Mutational analysis of a nanobody modelled against a polymerase nucleotidyl transferase domain

The starting design was a 120-residue nanobody (VHH) directed at a polymerase nucleotidyl transferase domain-containing protein from Methanomicrobiales. All structures and binding effects described here were computed, and none has been checked by experiment.

Target sequence: MIQLILDKGDEIKRICMKYKVKTLSLTGSGFSGTWDPLHSDIDLIIEFQSLSPEEHADCYFGMVEELESLLGYQVDLIEMSAISNPYLRESFLSSQESLYAIT

Starting nanobody: EVQLVESGGGLVQPGGSLRLSCTTSTSYFHLFVMGWYRQAPGKQRELVASISRRGTTDYADSMKGRFTISRDNARNTVFLEMNNLTTEDTAVYYCNAARRGKYQPPFNYWGQGTQVTVSS

Co-folded model of the target and the binder:
Amino acid sequence: MIQLILDKGDEIKRICMKYKVKTLSLTGSGFSGTWDPLHSDIDLIIEFQSLSPEEHADCYFGMVEELESLLGYQVDLIEMSAISNPYLRESFLSSQESLYAIT
Amino acid sequence: EVQLVESGGGLVQPGGSLRLSCTTSTSYFHLFVMGWYRQAPGKQRELVASISRRGTTDYADSMKGRFTISRDNARNTVFLEMNNLTTEDTAVYYCNAARRGKYQPPFNYWGQGTQVTVSS
């Protein structure tokens, strides 16, 4: 899994720039339980730059489409602002590998 | 913004058939689970049928064998074929496009609805 991500690093960065991503991280929460090759999703923590609601939807789904095409797996984009459970938020924040940050 | 436009509703006699269509404005249609819901007067909106991104279908028990959901990703369109209609099928039918995240609230988009009336 992580080697696939590393091999695609430059393309991932280009996609993040295209869709106005501020940060993108790989989370191990989907892997720490059980990783099933038949049902595997790639879980990514994402923060977008400041976007209108229309821009946010376009960027969100554009990210999903291009990342799924690039990686060959279904992608779940996790926006921390949409998670209200404080224990789940802490779990994600403590278990992530940075892939992109806008400078 | 995702917009959903239903068509194909109308008046039909018991035993008749209708085909509903729902077209979406988004180029990301293939990323959604598509569904048909209905709401009769005084009742809550209920699932009629859904179809996954890969074409796996699910039907409410009362529609089993009479209704068929299908999708055409090239045309950004979902269909509901309704056969052997009864007066109990009279309702407003709504198109739904949904994407569920594992850990976050679902994206849900709804059409304005199309009236289906089954009457002698």

Residues are numbered sequentially along each chain, without an antibody numbering scheme. The nanobody sat against a target helix and the adjacent strands. In CDR1, Y28, L31 and F32 gathered around target F61 on that helix, while R53 in CDR2 formed a salt bridge with target E68. CDR3 supplied the rest: R99 and F107 lay against the helix, K102 paired with target D43, Y103 rested on target I78, L88 and F92, Q104 hydrogen-bonded to target Y60 and the E79 backbone, and P105 touched target A82. Each round mutated the best nanobody so far, called the parent, and was compared with it.

Round 1. R99L in CDR3 had a large positive effect on predicted binding. The arginine had lain against target F61 and V64, with a salt bridge to E68 and a hydrogen bond to the V75 backbone. Leucine gave up the polar links and packed against the target's Y60 and F61 rings. Nanobody K102, F107 and Y109 gained packing on target D76, A57 and F61, respectively, while backbone hydrogen bonds involving K102 and Q104 and the P105 contact were lost. A compact hydrophobic side chain probably suited this aromatic surface better than a long, charged one. The variant became the parent.

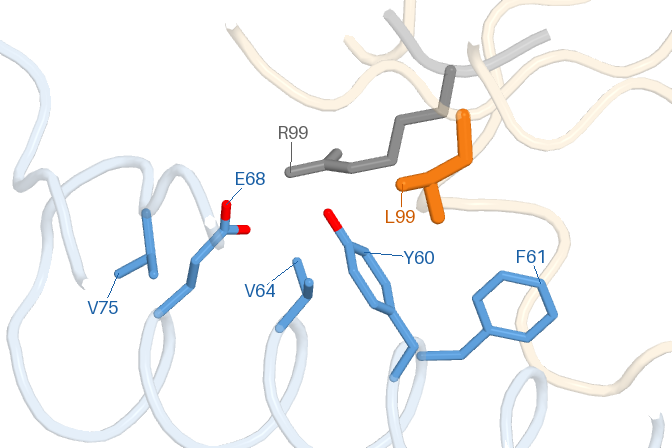
R99L near target Y60, F61, V64, E68 and V75, with the old side chain in gray, the new one in orange and target residues in blue. The close-ups each come from a single predicted structure, whose polar contacts are dashed; a bond that most other predictions lack is treated as absent in the text.

Round 2. F107V in CDR3 sharply reduced predicted binding. The phenylalanine had spanned target H56, A57, Y60 and F61, and with valine the nanobody could not be placed reliably. A short, branched side chain presumably could not cover the same stretch of helix. The parent was kept.

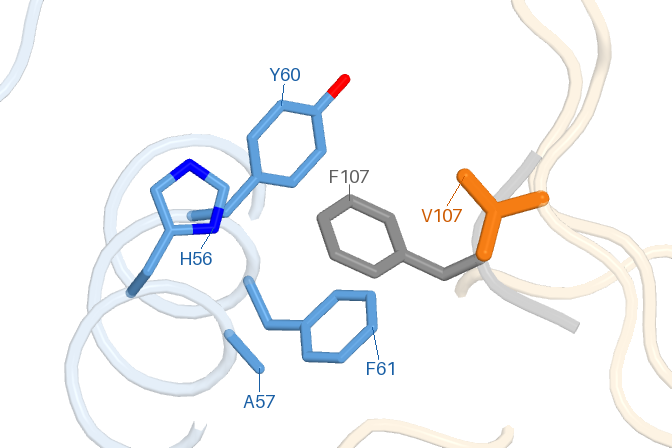
F107V with target H56, A57, Y60 and F61.

Round 3. Y28F in CDR1 left predicted binding essentially unchanged. Both rings lay against target F61, G62 and E65, which suggested that the tyrosine hydroxyl added little. The mutation was not carried forward from this round.

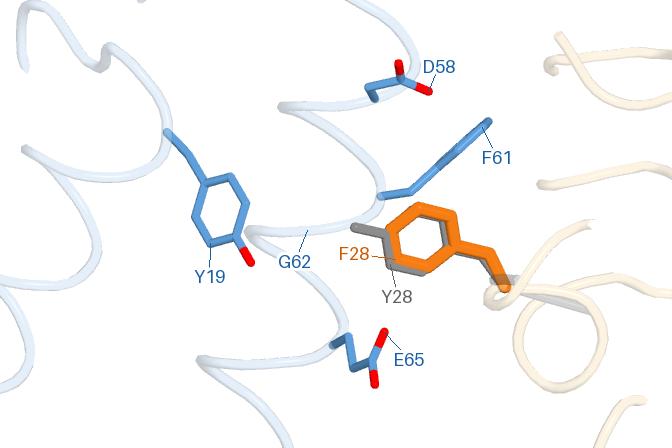
Y28F with target Y19, D58, F61, G62 and E65.

Round 4. For F32W in CDR1, the predicted effect was strongly negative. Tryptophan still touched target F61, as phenylalanine had, but nanobody Y28 lost its packing on target E65 and K102 lost its packing on target D76. The larger ring may have disturbed the fit of the neighbouring loops without reaching any new surface. F32 stayed.

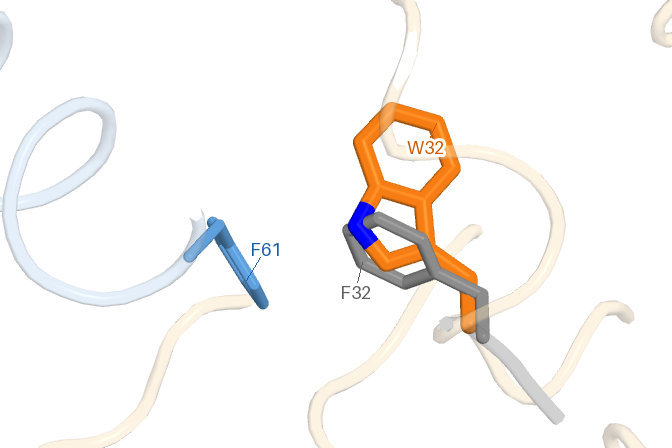
F32W beside target F61.

Round 5. H30S in CDR1 made no appreciable difference to predicted binding. The histidine had hydrogen-bonded to target E65, whereas serine only grazed it. That bond therefore seemed to be worth little, as is common for polar contacts that compete with water. The parent kept H30.

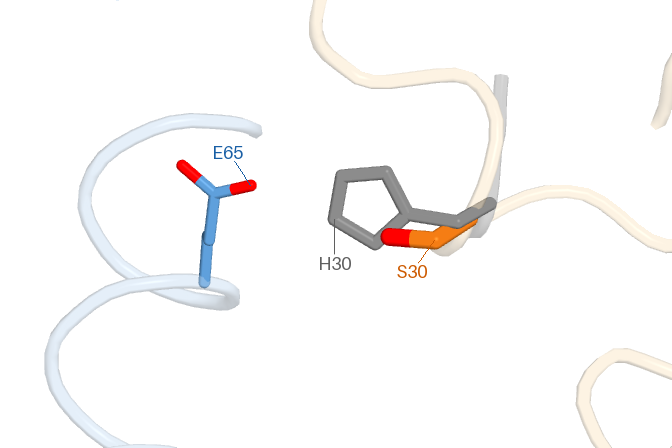
H30S beside target E65.

Round 6. With L31K+L99M+G101M, predicted binding fell steeply. In the parent, L31 had packed on target F61 and V64, L99 had packed on target Y60 and F61, and G101 had made only marginal contact with Y60. The variant had no dependable binding position. A charge beside the hydrophobic patch, a more flexible side chain at 99 or added bulk at 101 could each have contributed, but their effects could not be separated. All three were dropped.

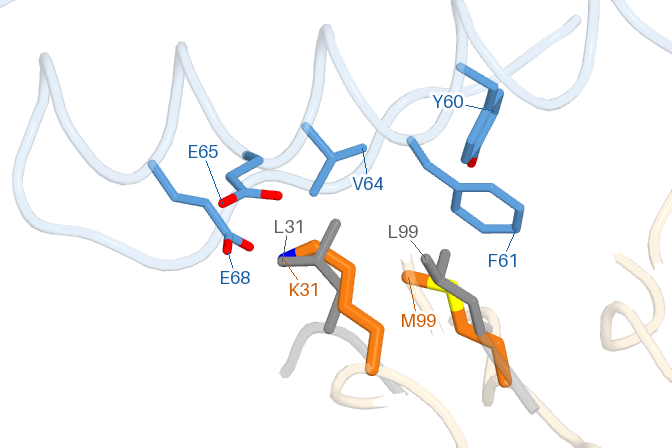
L31K and L99M with target Y60, F61, V64, E65 and E68.

Round 7. Y28I+R53H+F107L also had a large negative predicted effect. It replaced the rings on either side of target F61 with aliphatic side chains and removed the arginine that had paired with target E68. The modelling did not settle on a complex. Loss of the ring at 107 was a plausible contributor given round 2, although leucine was not tested there alone. The parent was retained.

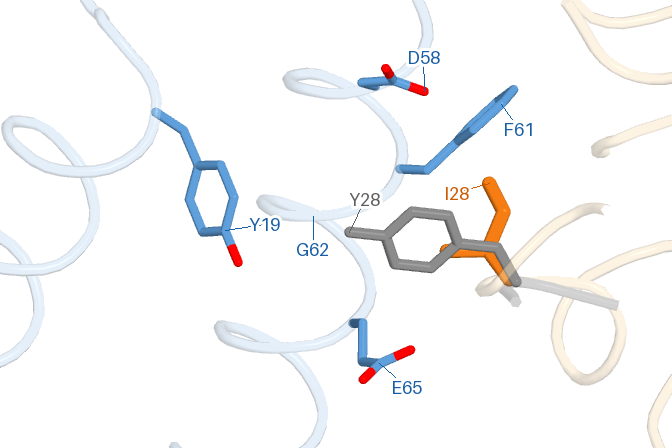
Y28I, with the variant overlaid on the parent's pose, near target Y19, D58, F61, G62 and E65.

Round 8. Y28F+A98I+Q104R improved predicted binding. F28 kept the tyrosine's contacts with target F61, G62 and E65, and neither alanine nor isoleucine at 98 touched the target consistently. In the parent, Q104 had hydrogen-bonded to the target's L77 backbone and packed on A82; arginine instead lay against target Y60 and formed a salt bridge with E79. Nanobody K102 gained a salt bridge to target D76 and packing on I78, while L99 lost contact with target Y60. Better charge pairing with this acidic region was a reasonable explanation, since Y28F alone had been neutral, but an indirect effect of I98 on the loop could not be excluded. The triple mutant became the parent.

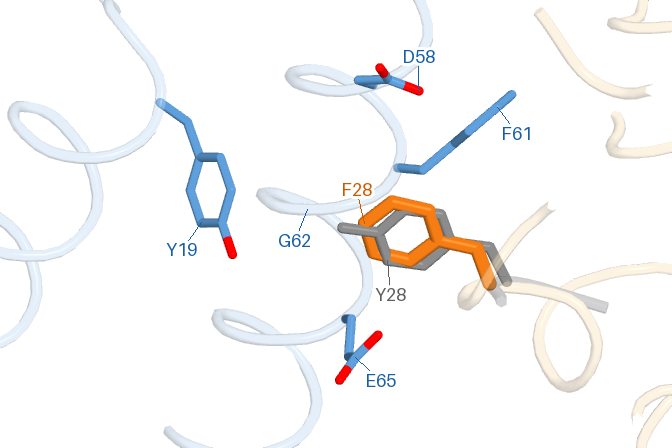
Y28F near target Y19, D58, F61, G62 and E65.

Round 9. Y103I in CDR3 greatly reduced predicted binding. Isoleucine touched the same hydrophobic target residues as tyrosine, namely I78, I83, L88 and F92, so the local contacts alone did not explain the result. Nearby, nanobody K102 lost its salt bridge to target D76 and its packing on I78. It regained a backbone hydrogen bond to D76, and L99 returned to target Y60. The ring may have filled the patch more completely and helped position the neighbouring lysine. Y103 was kept.

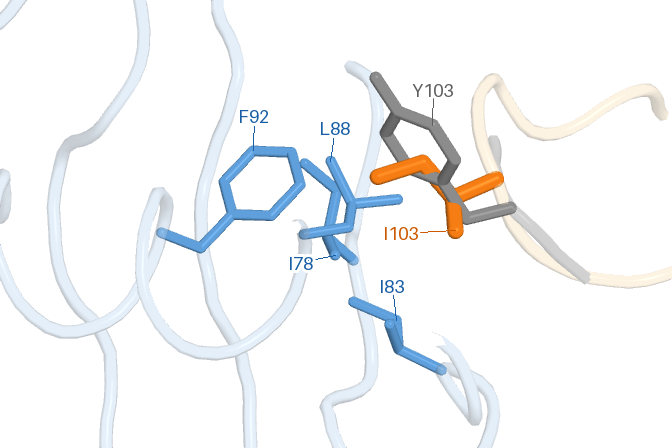
Y103I among target I78, I83, L88 and F92.

Round 10. The predicted effect of F28Y+L99Y+R104Q was negative. Contacts at 28 did not change, and Y99 reached target Y60 as well as F61. Q104 hydrogen-bonded to the backbone of target L77 and E79 and packed on I78 and E79, but lacked the arginine's salt bridge and its contact with Y60. Nanobody K102 lost its D76 salt bridge and I78 packing, and Y109 came off target F61. The result was consistent with a benefit from R104, though the bulkier residue at 99 could also have been responsible. The parent stood.

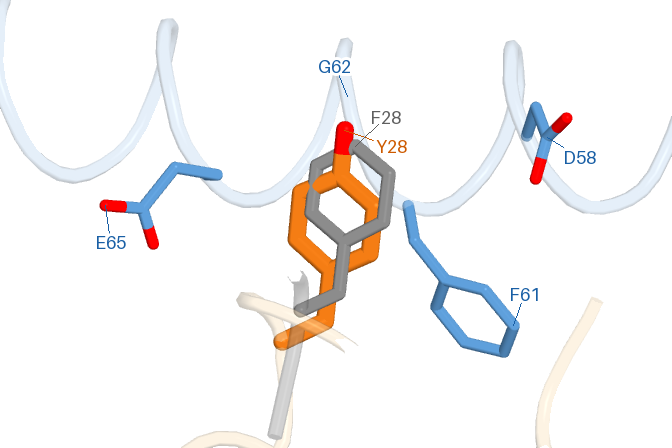
F28Y with target D58, F61, G62 and E65.

Round 11. F28L+L31R+G101V lowered predicted binding substantially. F28 had covered target F61, G62 and E65, L31 had covered F61, V64 and E65, and G101 had scarcely reached Y60. No trustworthy pose emerged for the variant. As in round 6, a positive charge at 31 came together with a side chain at 101, now with the loss of a ring as well, so no single cause could be assigned. None of the mutations was adopted.

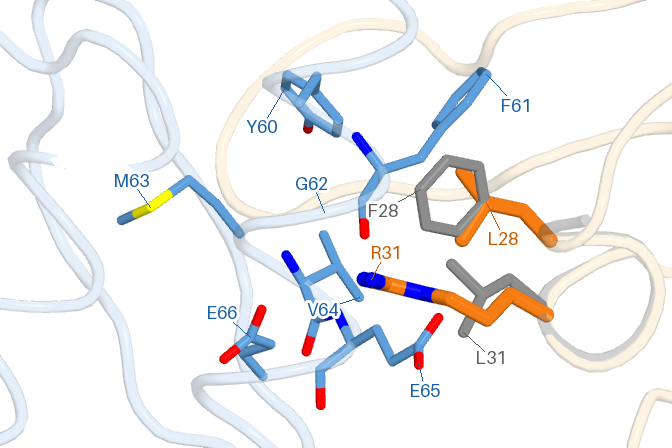
L31R and F28L, with the variant overlaid on the parent's pose, near target Y60, F61, G62, M63, V64, E65 and E66.

Round 12. K102Y in CDR3 had a strongly negative predicted effect. The lysine had formed salt bridges with target D43 and D76 and packed on D76 and I78. Tyrosine instead occupied the I78, I83, L88 and F92 patch, its backbone hydrogen-bonded to that of target E79, and the nanobody shifted. Y103 left target I78 and picked up Y60, L99 also reached Y60, and R54 touched target Q74. In CDR1, F28 lost target G62 and H30 lost its bond to E65. The new contacts apparently did not make up for the missing charge pairs and the altered pose. K102 remained.

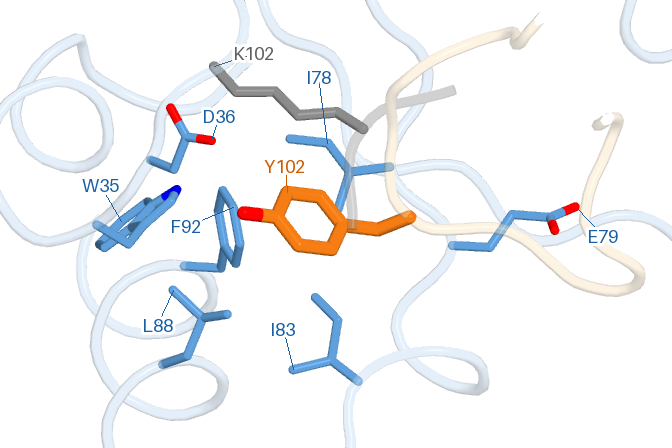
K102Y with target W35, D36, I78, E79, I83, L88 and F92.

Round 13. Predicted binding was much reduced by R53N+G101Y+Y109I. The mutations removed the arginine paired with target E68, put a large ring in place of the glycine near target Y60, and replaced a tyrosine that had rested on target F61. The position of the variant was too uncertain for its contacts to be read, and any of the three changes could have mattered. The parent was unchanged.

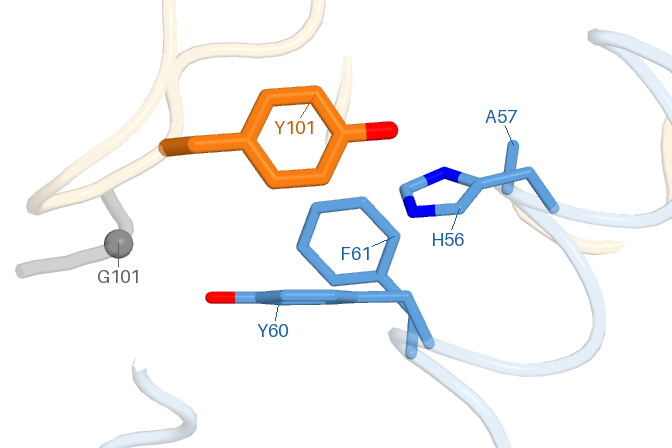
G101Y near target H56, A57, Y60 and F61.

Round 14. F28I+K102N+F107M had a large negative effect on predicted binding. The two phenylalanines had flanked target F61, and the lysine had bridged target D43 and D76. Again, no reliable complex was obtained. The loss agreed with the single mutations at 107 and 102 in rounds 2 and 12, but said little about I28 itself. The variant was discarded.

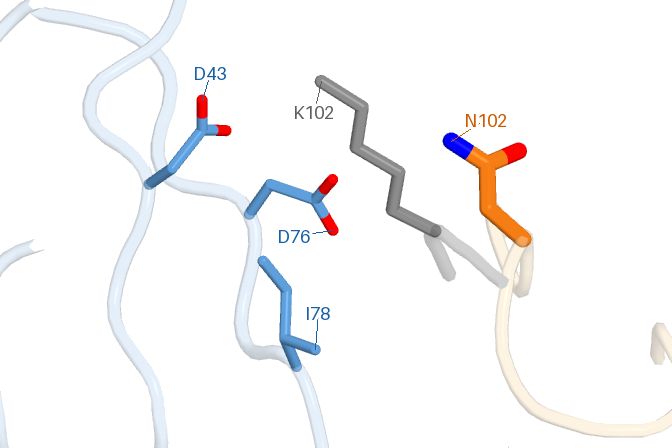
K102N with target D43, D76 and I78.

Round 15. K102V reduced predicted binding, though less severely than K102Y had. Valine kept the packing on target D76 and I78 but could not form the salt bridges to D43 and D76, and no contacts changed elsewhere. This made it the clearest evidence that the lysine's charge contributed. The parent kept K102.

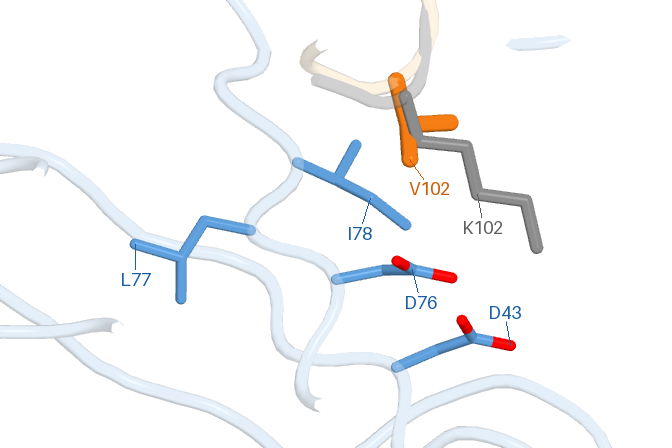
K102V with target D43, D76, L77 and I78.

Round 16. For G101F in CDR3, the predicted effect was large and negative. Glycine had hardly touched target Y60, whereas phenylalanine packed on both Y60 and V64. However, nanobody K102 lost contact with target I78, and F107 with target H56. Glycine may have allowed a close approach or a backbone shape that larger residues could not, which would also fit rounds 6, 11 and 13. G101 was retained.

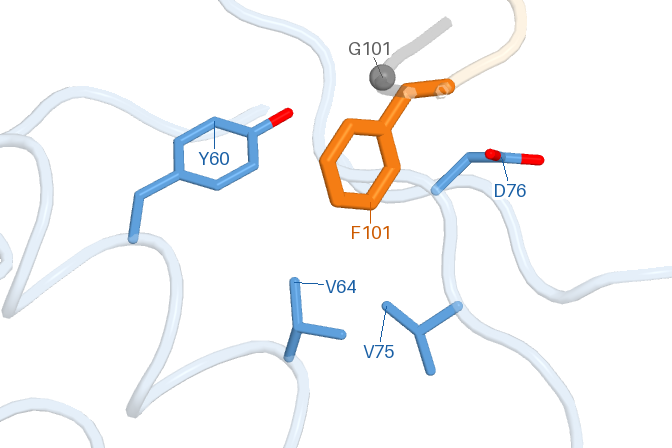
G101F with target Y60, V64, V75 and D76.

The best design overall was the one from round 8, which differed from the start by Y28F+A98I+R99L+Q104R. Its predicted binding was greatly improved over the starting nanobody, and its interface was modelled with moderate confidence.

Final nanobody: EVQLVESGGGLVQPGGSLRLSCTTSTSFFHLFVMGWYRQAPGKQRELVASISRRGTTDYADSMKGRFTISRDNARNTVFLEMNNLTTEDTAVYYCNAILRGKYRPPFNYWGQGTQVTVSS

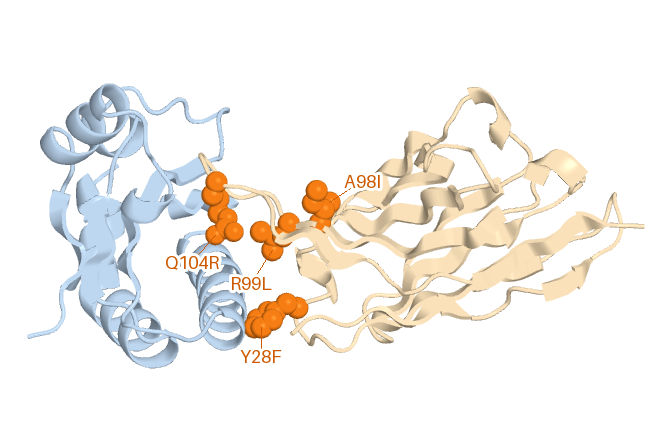
The whole final complex, with the target in pale blue, the nanobody in pale orange and side chains that differ from the start as orange spheres.

The predictions favored a binder that surrounded target F61 and its helix with closely fitting hydrophobic side chains. In this nanobody, that meant leucine at 99, phenylalanine at 32 and 107, and either phenylalanine or tyrosine at 28. L31 and Y109 completed the cluster and R53 paired with target E68, although these three were never mutated alone. The hydrogen bond from H30 appeared dispensable.

Beyond the helix, the predictions favored tyrosine at 103 on the target's I78, I83, L88 and F92 patch, and positive charge facing the nearby acidic residues: lysine at 102 for target D43 and D76 and, less certainly, arginine at 104 for target E79. They disfavored arginine at 99, a larger ring at 32, aliphatic replacements at 103 or 107, loss of the charge at 102, and added bulk at 101, even where it made new contacts.